Researcher: The target is the FAD assembly factor SdhE from Niveibacterium.

Target sequence: MSALKERVKWRSRRGLLELDIFFTRFYEQKLDTLSDAELETLLDLLTTDDIELWKWVGGREECPVEEWKGLIAAIRQS

Starting antibody Fv, with the heavy (HC) and light (LC) chains each numbered sequentially: VH: QVQLVQSGAEVKKPGASVKVSCKASGYTFTDYYMHWVRQAPGQGLEWMGEIRPKSGATNYNEKFKSRVTMTRDTSTSTVYMELSSLRSEDTAVYYCARADFSVRFDLWGQGTTVTVSS VL: DIQMTQSPSSLSASVGDRVTITCRASQGVHYGLAWYQQKPGKAPKLLIYSVSSLHTGVPSRFSGSGSGTDFTFTISSLQPEDIATYYCQQNSNSIYTFGQGTKLEIK

Predicted structure:
Amino acid sequence: MSALKERVKWRSRRGLLELDIFFTRFYEQKLDTLSDAELETLLDLLTTDDIELWKWVGGREECPVEEWKGLIAAIRQS
Amino acid sequence: QVQLVQSGAEVKKPGASVKVSCKASGYTFTDYYMHWVRQAPGQGLEWMGEIRPKSGATNYNEKFKSRVTMTRDTSTSTVYMELSSLRSEDTAVYYCARADFSVRFDLWGQGTTVTVSS
Amino acid sequence: DIQMTQSPSSLSASVGDRVTITCRASQGVHYGLAWYQQKPGKAPKLLIYSVSSLHTGVPSRFSGSGSGTDFTFTISSLQPEDIATYYCQQNSNSIYTFGQGTKLEIK
């Protein structure tokens, strides 16, 4: 596994059970198919505070960042 | 007690190498990334790179990539940063810093002064 | 690399003053913006992460705001112990960059 993929997985550990479940399932299905550009976008969106990220991934609010919406939707649907 | 303890000050000549150690204690060494940040006298902070202690995987600032090597020894909970082909502009304090999953540098070593002079 | 430019480079203020420091990124960093405090001879200390989230144990007089490329760090009422150099840092990608620092002095 590349260093970039390792880093993305590690930064996805939130200690918030529901979030961690979504990320675990998403990477089990998709990690090997994500481009470097998508992995860099994931690093960026993972700078978001846990509570805000949960609102988007959990579907309570729409992600306000247009370029992240596709990845957020894919994580939610996993 | 949770801490990072670095090796002592170094004085080097141009062209030499220096290897700085950073020993972690009081937490699970392999659960956090370790970063190196340097600060030249009177200057700001400069990120050099990171290592994942669990795997040994590294990611370097391109500025240093040809001269820096970061390693770790999980049996001693220690990371190392080696900088080769030293120049006078490498004179700085070198810090190790632990990062959590949000890249919060919440624990720093005390710093290691490296002086490069002829 | 994303360049981070702070202003001012230095400032002097009185105890009780509101202090504002700005940080400008060469490209958008979304939430990947943190603020660090460094006192002379000491390692930096994290104050704020994700633009506006206060790190544990940091006094509430410290705050952060901003979006896109323009970010602001504020001390609502300056205290004597706040003498330090302050750095912004972007961490929105796999390469991290710090601003050049802002030295804060008490008049």
């Amino acid at each position: 596994m590349s260093a970039l993929k390792e880093r993305v997985k590690w930064r996805s550990r939130r200690g918030l059970l529901e979030l961690d479940i979504f990320f675990t399932r998403f990477y089990e299905q998709k990690l090997d198919t994500l481009s470097d550009a998508e992995l860099e976008t994931l690093l960026d969106l993972l700078t978001t505070d846990d509570i805000e990220l949960w609102k988007w991934v959990g579907g309570r609010e729409e992600c306000p960042v247009e370029e992240w919406k596709g990845l957020i939707a894919a994580i939610r649907q996993s | 007690q949770v801490q990072l303890v670095q090796s002592g000050a170094e004085v080097k000549k141009p062209g030499a190498s220096v290897k700085v150690s950073c020993k972690a204690s009081g937490y699970t060494f392999t659960d956090y990334y370790m970063h190196w940040v340097r600060q030249a006298p009177g200057q700001g902070l400069e990120w050099m790179g990171e290592i994942r202690p669990k795997s040994g995987a590294t990611n370097y600032n391109e500025k240093f990539k040809s001269r820096v090597t970061m390693t770790r020894d999980t049996s001693t909970s220690t990371v190392y940063m080696e900088l080769s082909s030293l120049r006078s502009e490498d004179t700085a304090v070198y810090y190790c810093a632990r990062a959590d999953f949000s890249v919060r540098f919440d624990l720093w070593g005390q710093g290691t002064t490296v002086t490069v002079s002829s | 690399d994303i360049q981070m430019t702070q202003s001012p480079s230095s400032l002097s203020a009185s105890v009780g003053d509101r202090v504002t420091i700005t940080c400008r990124a060469s490209q958008g960093v979304h939430y990947g913006l943190a603020w660090y405090q460094q006192k002379p001879g000491k390692a930096p200390k994290l104050l704020i992460y994700s633009v506006s989230s206060l790190h544990t144990g940091v006094p509430s007089r410290f705050s952060g705001s901003g979006s896109g490329t323009d970010f602001t760090f504020t001390i609502s009422s300056l205290q004597p112990e706040d003498i330090a150099t302050y750095y912004c840092q972007q961490n929105s990608n796999s390469i991290y960059t710090f601003g050049q620092g802002t030295k804060l002095e008490i008049k």

Modeller: Every structure here, and every gain, loss or tie, is computed rather than measured.

Researcher: What does LC Y31L do in CDR-L1?

Modeller: Predicted binding is weaker. LC Tyr31 rests against target Thr48, Trp56 and Trp68, a patch that leucine probably covers less well than an aromatic ring. The mutant has no reliable pose, so its contacts are unknown.

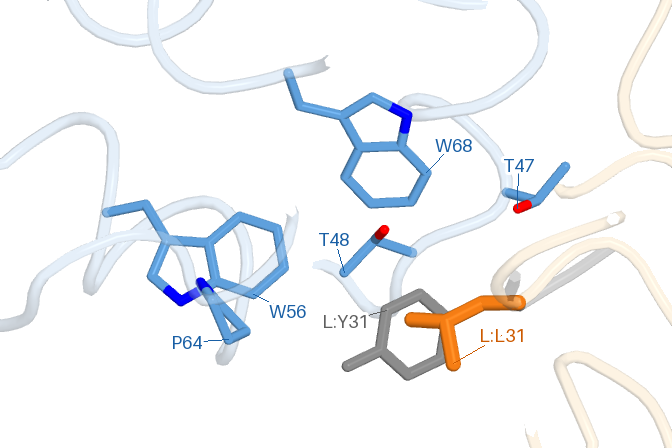
LC Y31L near target Thr48, Trp56 and Trp68, with the old side chain gray, the new one orange and target residues blue. The close-ups each come from a single predicted structure, whose polar contacts are dashed; some don't hold up in repeat predictions, and the text doesn't count them.

Researcher: And HC D100I, in CDR-H3?

Modeller: It comes out behind in the prediction, again with an uncertain pose. HC Asp100 only grazes target Trp10, so contacts don't explain the loss. The acid may help shape the loop.

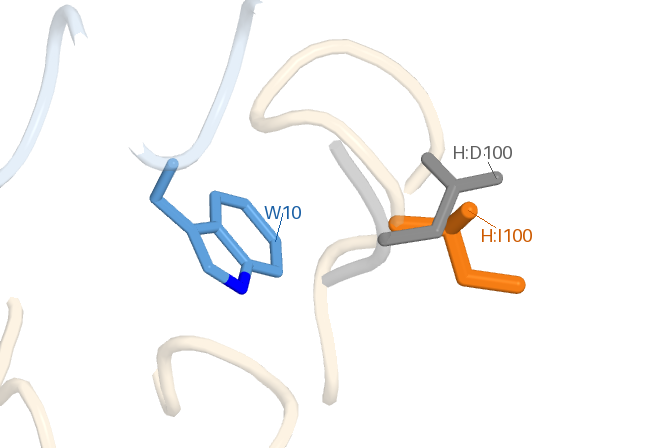
HC D100I near target Trp10, with the mutant laid onto the reference pose.

Researcher: What about LC S92K in CDR-L3?

Modeller: The modelled interaction gets much stronger. LC Ser92 makes a backbone-to-backbone hydrogen bond with target Asp44, whereas lysine lies against that aspartate and forms a salt bridge. LC His30 lets go of Asp44, and LC Ser94 meets target Arg7. Pairing the charges likely drives the gain, and this mutant becomes the reference.

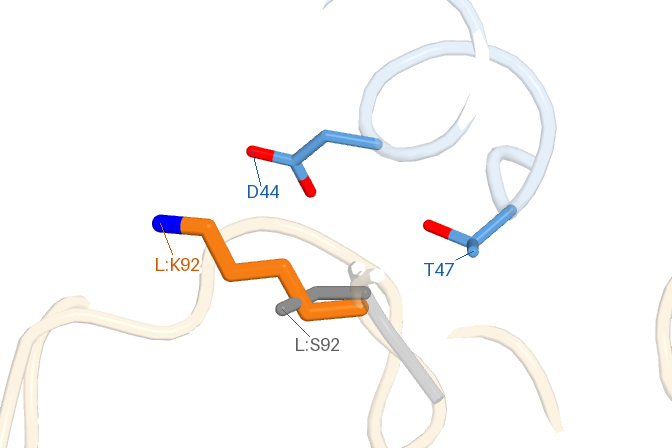
LC S92K with target Asp44 and Thr47.

Researcher: Next door, how does LC N93R fare?

Modeller: Computed binding goes down. LC Asn93 has little contact, while arginine forms salt bridges with target Glu40 and Asp44. However, LC Lys92 loses its own bridge to Asp44, suggesting that the neighbouring positive charges compete.

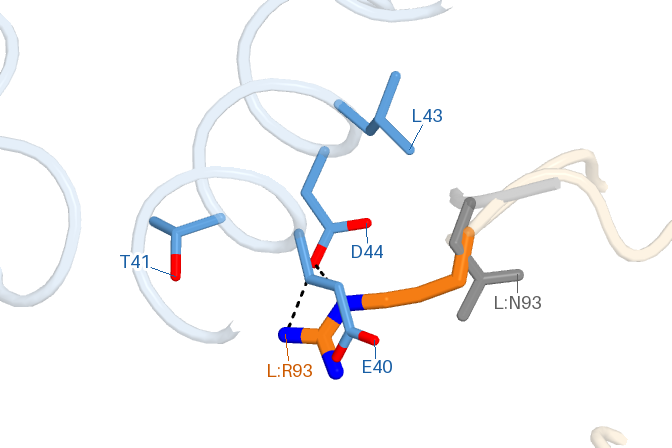
LC N93R with target Glu40, Leu43 and Asp44.

Researcher: What happens with LC S53N in CDR-L2?

Modeller: It is predicted to weaken binding. Asparagine hydrogen-bonds to target Asp49, which the serine only brushes, but LC Tyr49 and Ser50 lose their hydrogen bonds to that residue. The new bond seems a poor trade.

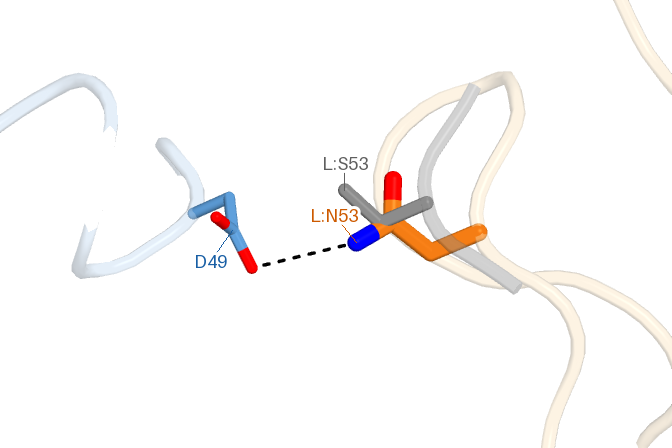
LC S53N with target Asp49.

Researcher: And HC E50N, in CDR-H2?

Modeller: Predicted binding is far weaker. HC Glu50 forms a salt bridge with target Arg7, while the shorter, neutral asparagine makes no lasting contact. Farther away, LC His30 loses its hydrogen bond to target Glu67. The charge pair looks like an anchor.

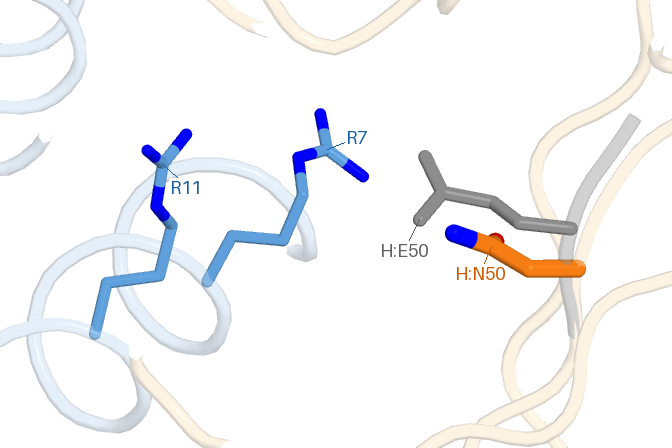
HC E50N with target Arg7 and Arg11.

Researcher: What does HC F101R do in CDR-H3?

Modeller: It comes out ahead in the prediction and is the new reference. Phenylalanine lies against target Trp10 and Arg13. Arginine keeps those contacts, adds target Arg11, and hydrogen-bonds to the backbone of Trp10 and Arg13. Although this patch is positive, arginine probably suits it because its stem can pack while its tip reaches backbone carbonyls.

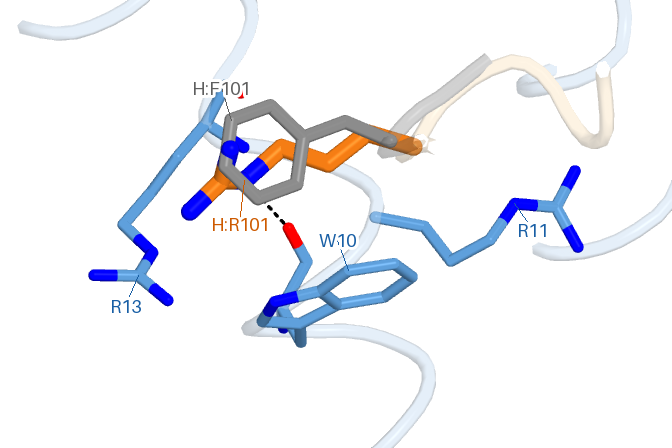
HC F101R with target Trp10, Arg11 and Arg13.

Researcher: How about HC Y32F, A57E and A99E together, spread across the HC CDRs?

Modeller: Computed binding goes up, and all three carry forward into the reference. HC Glu99 forms salt bridges with target Arg7 and Arg11, where alanine only skims Trp10. HC Glu57 gains contact with target Ala3, and HC Phe32 stays as peripheral as the tyrosine. LC Ser94 gains a hydrogen bond to Arg7, though HC Arg101 loses part of its hold. The new charge pairing is a plausible cause, but no substitution is isolated.

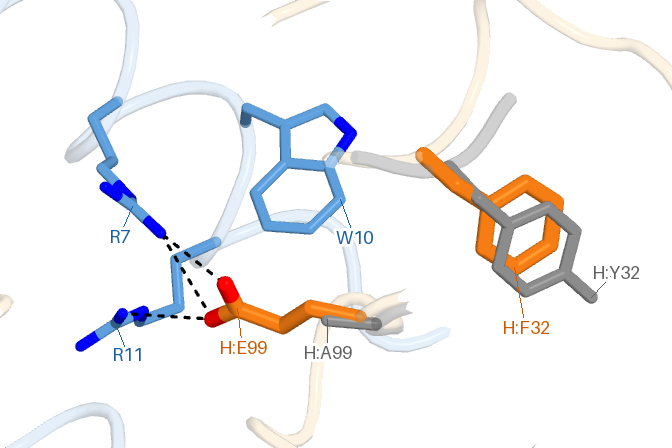
HC A99E and Y32F with target Arg7, Trp10 and Arg11.

Researcher: Back in CDR-L1, what about LC H30N?

Modeller: Predicted binding is about the same, so the reference keeps histidine. Both residues sit against target Val65 and Trp68, and asparagine trades a hydrogen bond to target Glu67 for one to Asp44. The exchange appears even.

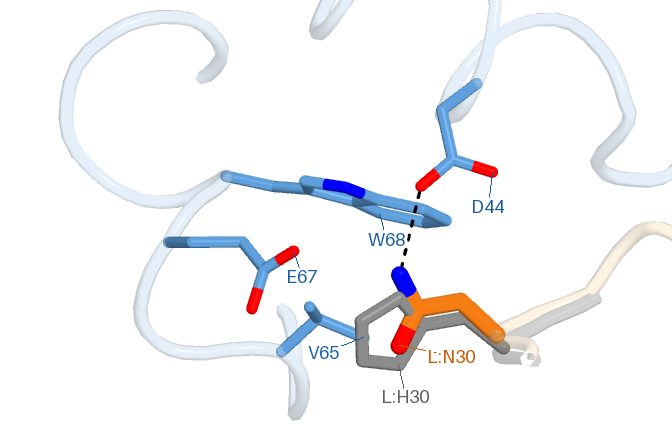
LC H30N with target Asp44, Val65, Glu67 and Trp68.

Researcher: What if HC R101W is combined with LC Y49N in the framework and LC S50L in CDR-L2?

Modeller: The modelled interaction gets much weaker. Tryptophan still lies against target Trp10 and Arg13 but lacks arginine's hydrogen bond to the Trp10 backbone. Both LC substitutions give up packing and hydrogen bonds at target Asp49, with leucine touching target Thr47 instead. Either region could be responsible.

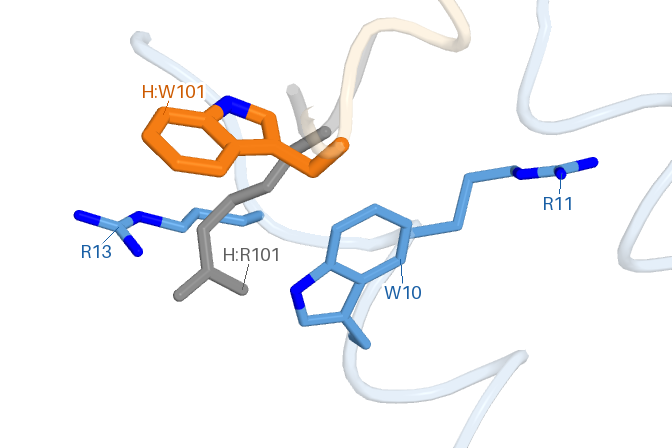
HC R101W with target Trp10, Arg11 and Arg13.

Researcher: And HC D100E?

Modeller: Computed binding is essentially level, and the reference stands. Glutamate, like aspartate, hardly reaches target Trp10, although neighbouring HC Arg101 rearranges its contacts. Given the isoleucine result, a charged or polar side chain may matter here more than its length.

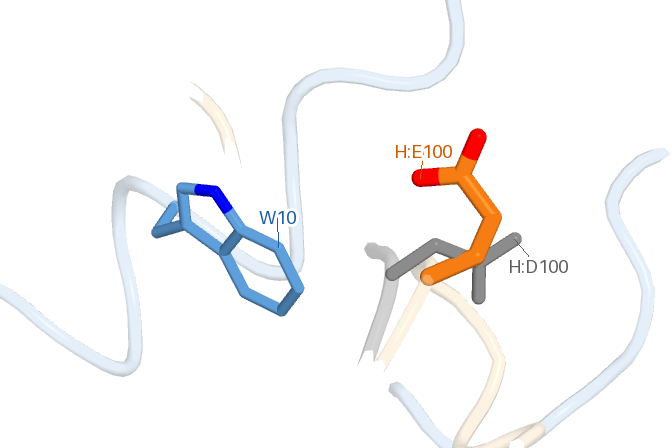
HC D100E near target Trp10.

Researcher: How do LC H30V, S53K and N91F do together, one in each LC CDR?

Modeller: They come out behind in the prediction. Valine loses histidine's contacts with target Val65, Glu67 and Trp68. Lysine adds a salt bridge to target Asp49, but LC Ser50 loses its bond to that residue's backbone. Phenylalanine settles against target Arg11, Leu43 and Thr47, where asparagine has little contact. The losses may outweigh these additions, though the effects can't be separated.

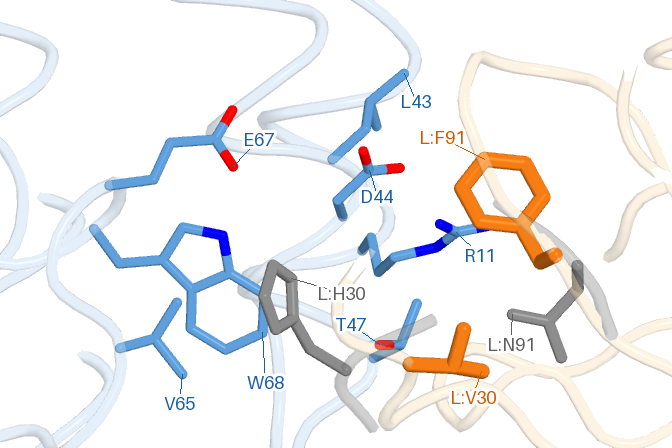
LC N91F and H30V with target Arg11, Leu43, Thr47, Val65 and Trp68.

Researcher: What does LC G32R do in CDR-L1?

Modeller: It is predicted to weaken binding greatly. LC Gly32 hydrogen-bonds through its backbone to target Thr47. Arginine loses that bond and, despite a salt bridge with target Asp44, brings its charge close to target Arg11. LC Tyr31 also slips off target Thr48. Crowding and repulsion probably both contribute.

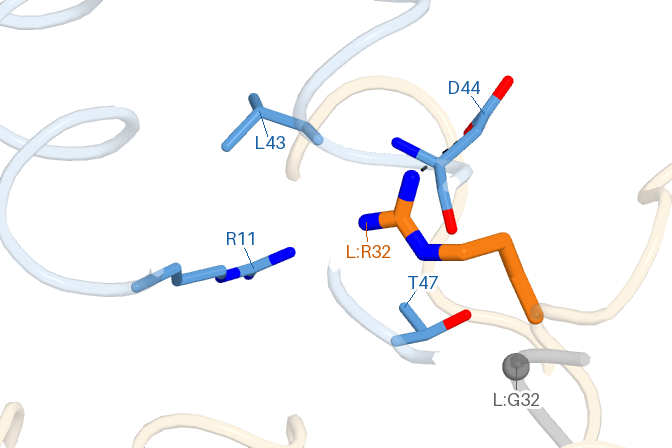
LC G32R with target Arg11, Asp44 and Thr47.

Researcher: And HC D31N, in CDR-H1, with LC G32Q and S53R?

Modeller: Computed binding goes down sharply. HC Asn31 keeps the backbone hydrogen bond to target Trp10, and LC Arg53 adds a salt bridge to target Asp49. Glutamine hydrogen-bonds to target Asp44, but glycine's bond to Thr47 disappears, and LC Tyr31 loses its whole patch. This echoes G32R and suggests that bulk there is costly even without charge, though the other substitutions may contribute.

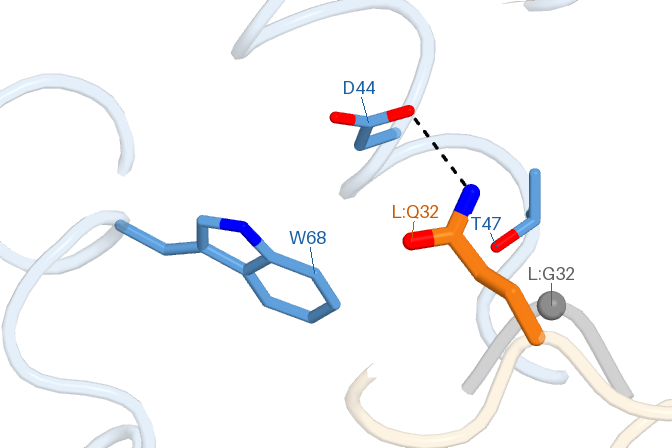
LC G32Q with target Asp44, Thr47 and Trp68.

Researcher: What about HC R101F, restoring the starting residue?

Modeller: Predicted binding is weaker. Phenylalanine keeps the packing against target Trp10 but loses the bond to its backbone and the contact with Arg13. LC Ser94 also loses its bond to target Arg7. Arginine's advantage thus holds in this background, plausibly through its hydrogen-bonding tip.

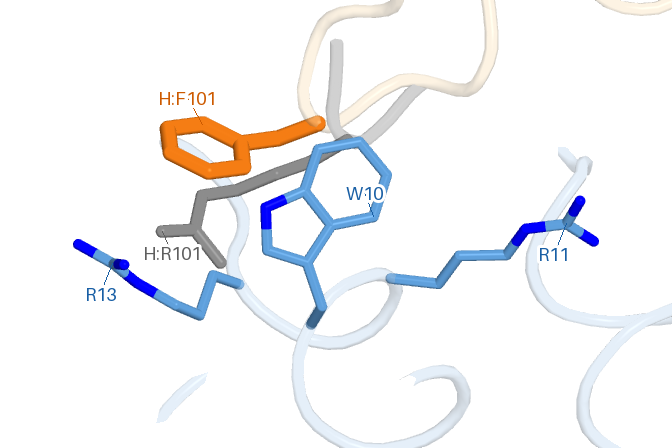
HC R101F with target Trp10, Arg11 and Arg13.

Researcher: How does HC Y33M fare in CDR-H1?

Modeller: The modelled interaction gets weaker. Tyrosine spans target Arg7 and Trp10, whereas methionine touches only Trp10. A broad ring seems better suited to covering both.

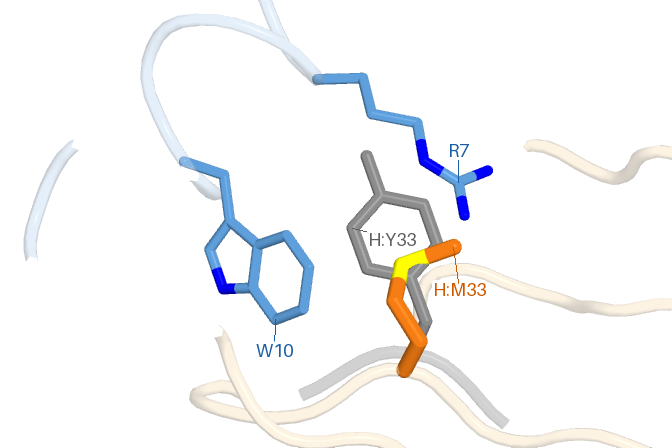
HC Y33M with target Arg7 and Trp10.

Researcher: And LC N91M, in CDR-L3?

Modeller: It roughly ties with the reference in the prediction and is not kept. Methionine makes fuller contact with target Thr47 than asparagine does, but LC Ser94 loses its bond to target Arg7. The changes may cancel out.

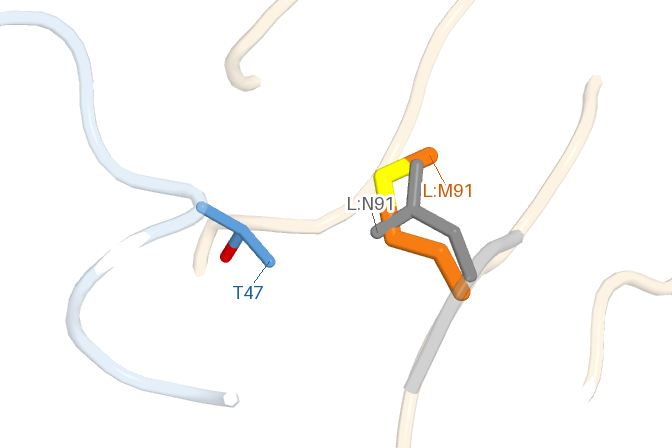
LC N91M with target Thr47.

Researcher: Which design is best overall?

Modeller: The one carrying LC S92K with HC Y32F, A57E, A99E and F101R. Its predicted binding is far stronger than the starting design's, and its interface is modelled with confidence.

Final sequence: VH: QVQLVQSGAEVKKPGASVKVSCKASGYTFTDFYMHWVRQAPGQGLEWMGEIRPKSGETNYNEKFKSRVTMTRDTSTSTVYMELSSLRSEDTAVYYCAREDRSVRFDLWGQGTTVTVSS VL: DIQMTQSPSSLSASVGDRVTITCRASQGVHYGLAWYQQKPGKAPKLLIYSVSSLHTGVPSRFSGSGSGTDFTFTISSLQPEDIATYYCQQNKNSIYTFGQGTKLEIK

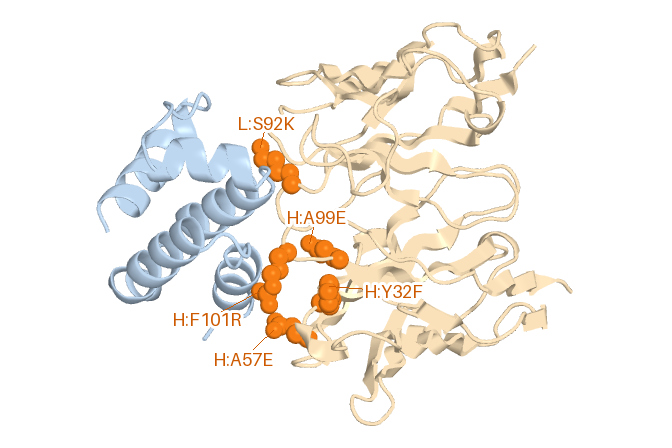
The final complex, with the target pale blue, the binder pale orange and side chains that differ from the start as orange spheres.

Researcher: What does this target want from a binder?

Modeller: The predictions favor well-placed opposite charges: HC Glu50 at target Arg7, LC Lys92 at target Asp44, and probably HC Glu99 at target Arg7 and Arg11. They favor tyrosine at HC 33 over target Arg7 and Trp10, and at LC 31 over target Thr48, Trp56 and Trp68. HC 101 does best with arginine, which both packs and bonds to the target backbone. Around target Thr47 and Asp49, they favor keeping LC Gly32 small and preserving the hydrogen bonds of LC Tyr49 and Ser50.

There is some latitude for asparagine at LC 30, methionine at LC 91 and glutamate at HC 100. The predictions discourage bulk at LC 32, isoleucine at HC 100, arginine beside LC Lys92, and new polar contacts that displace existing ones.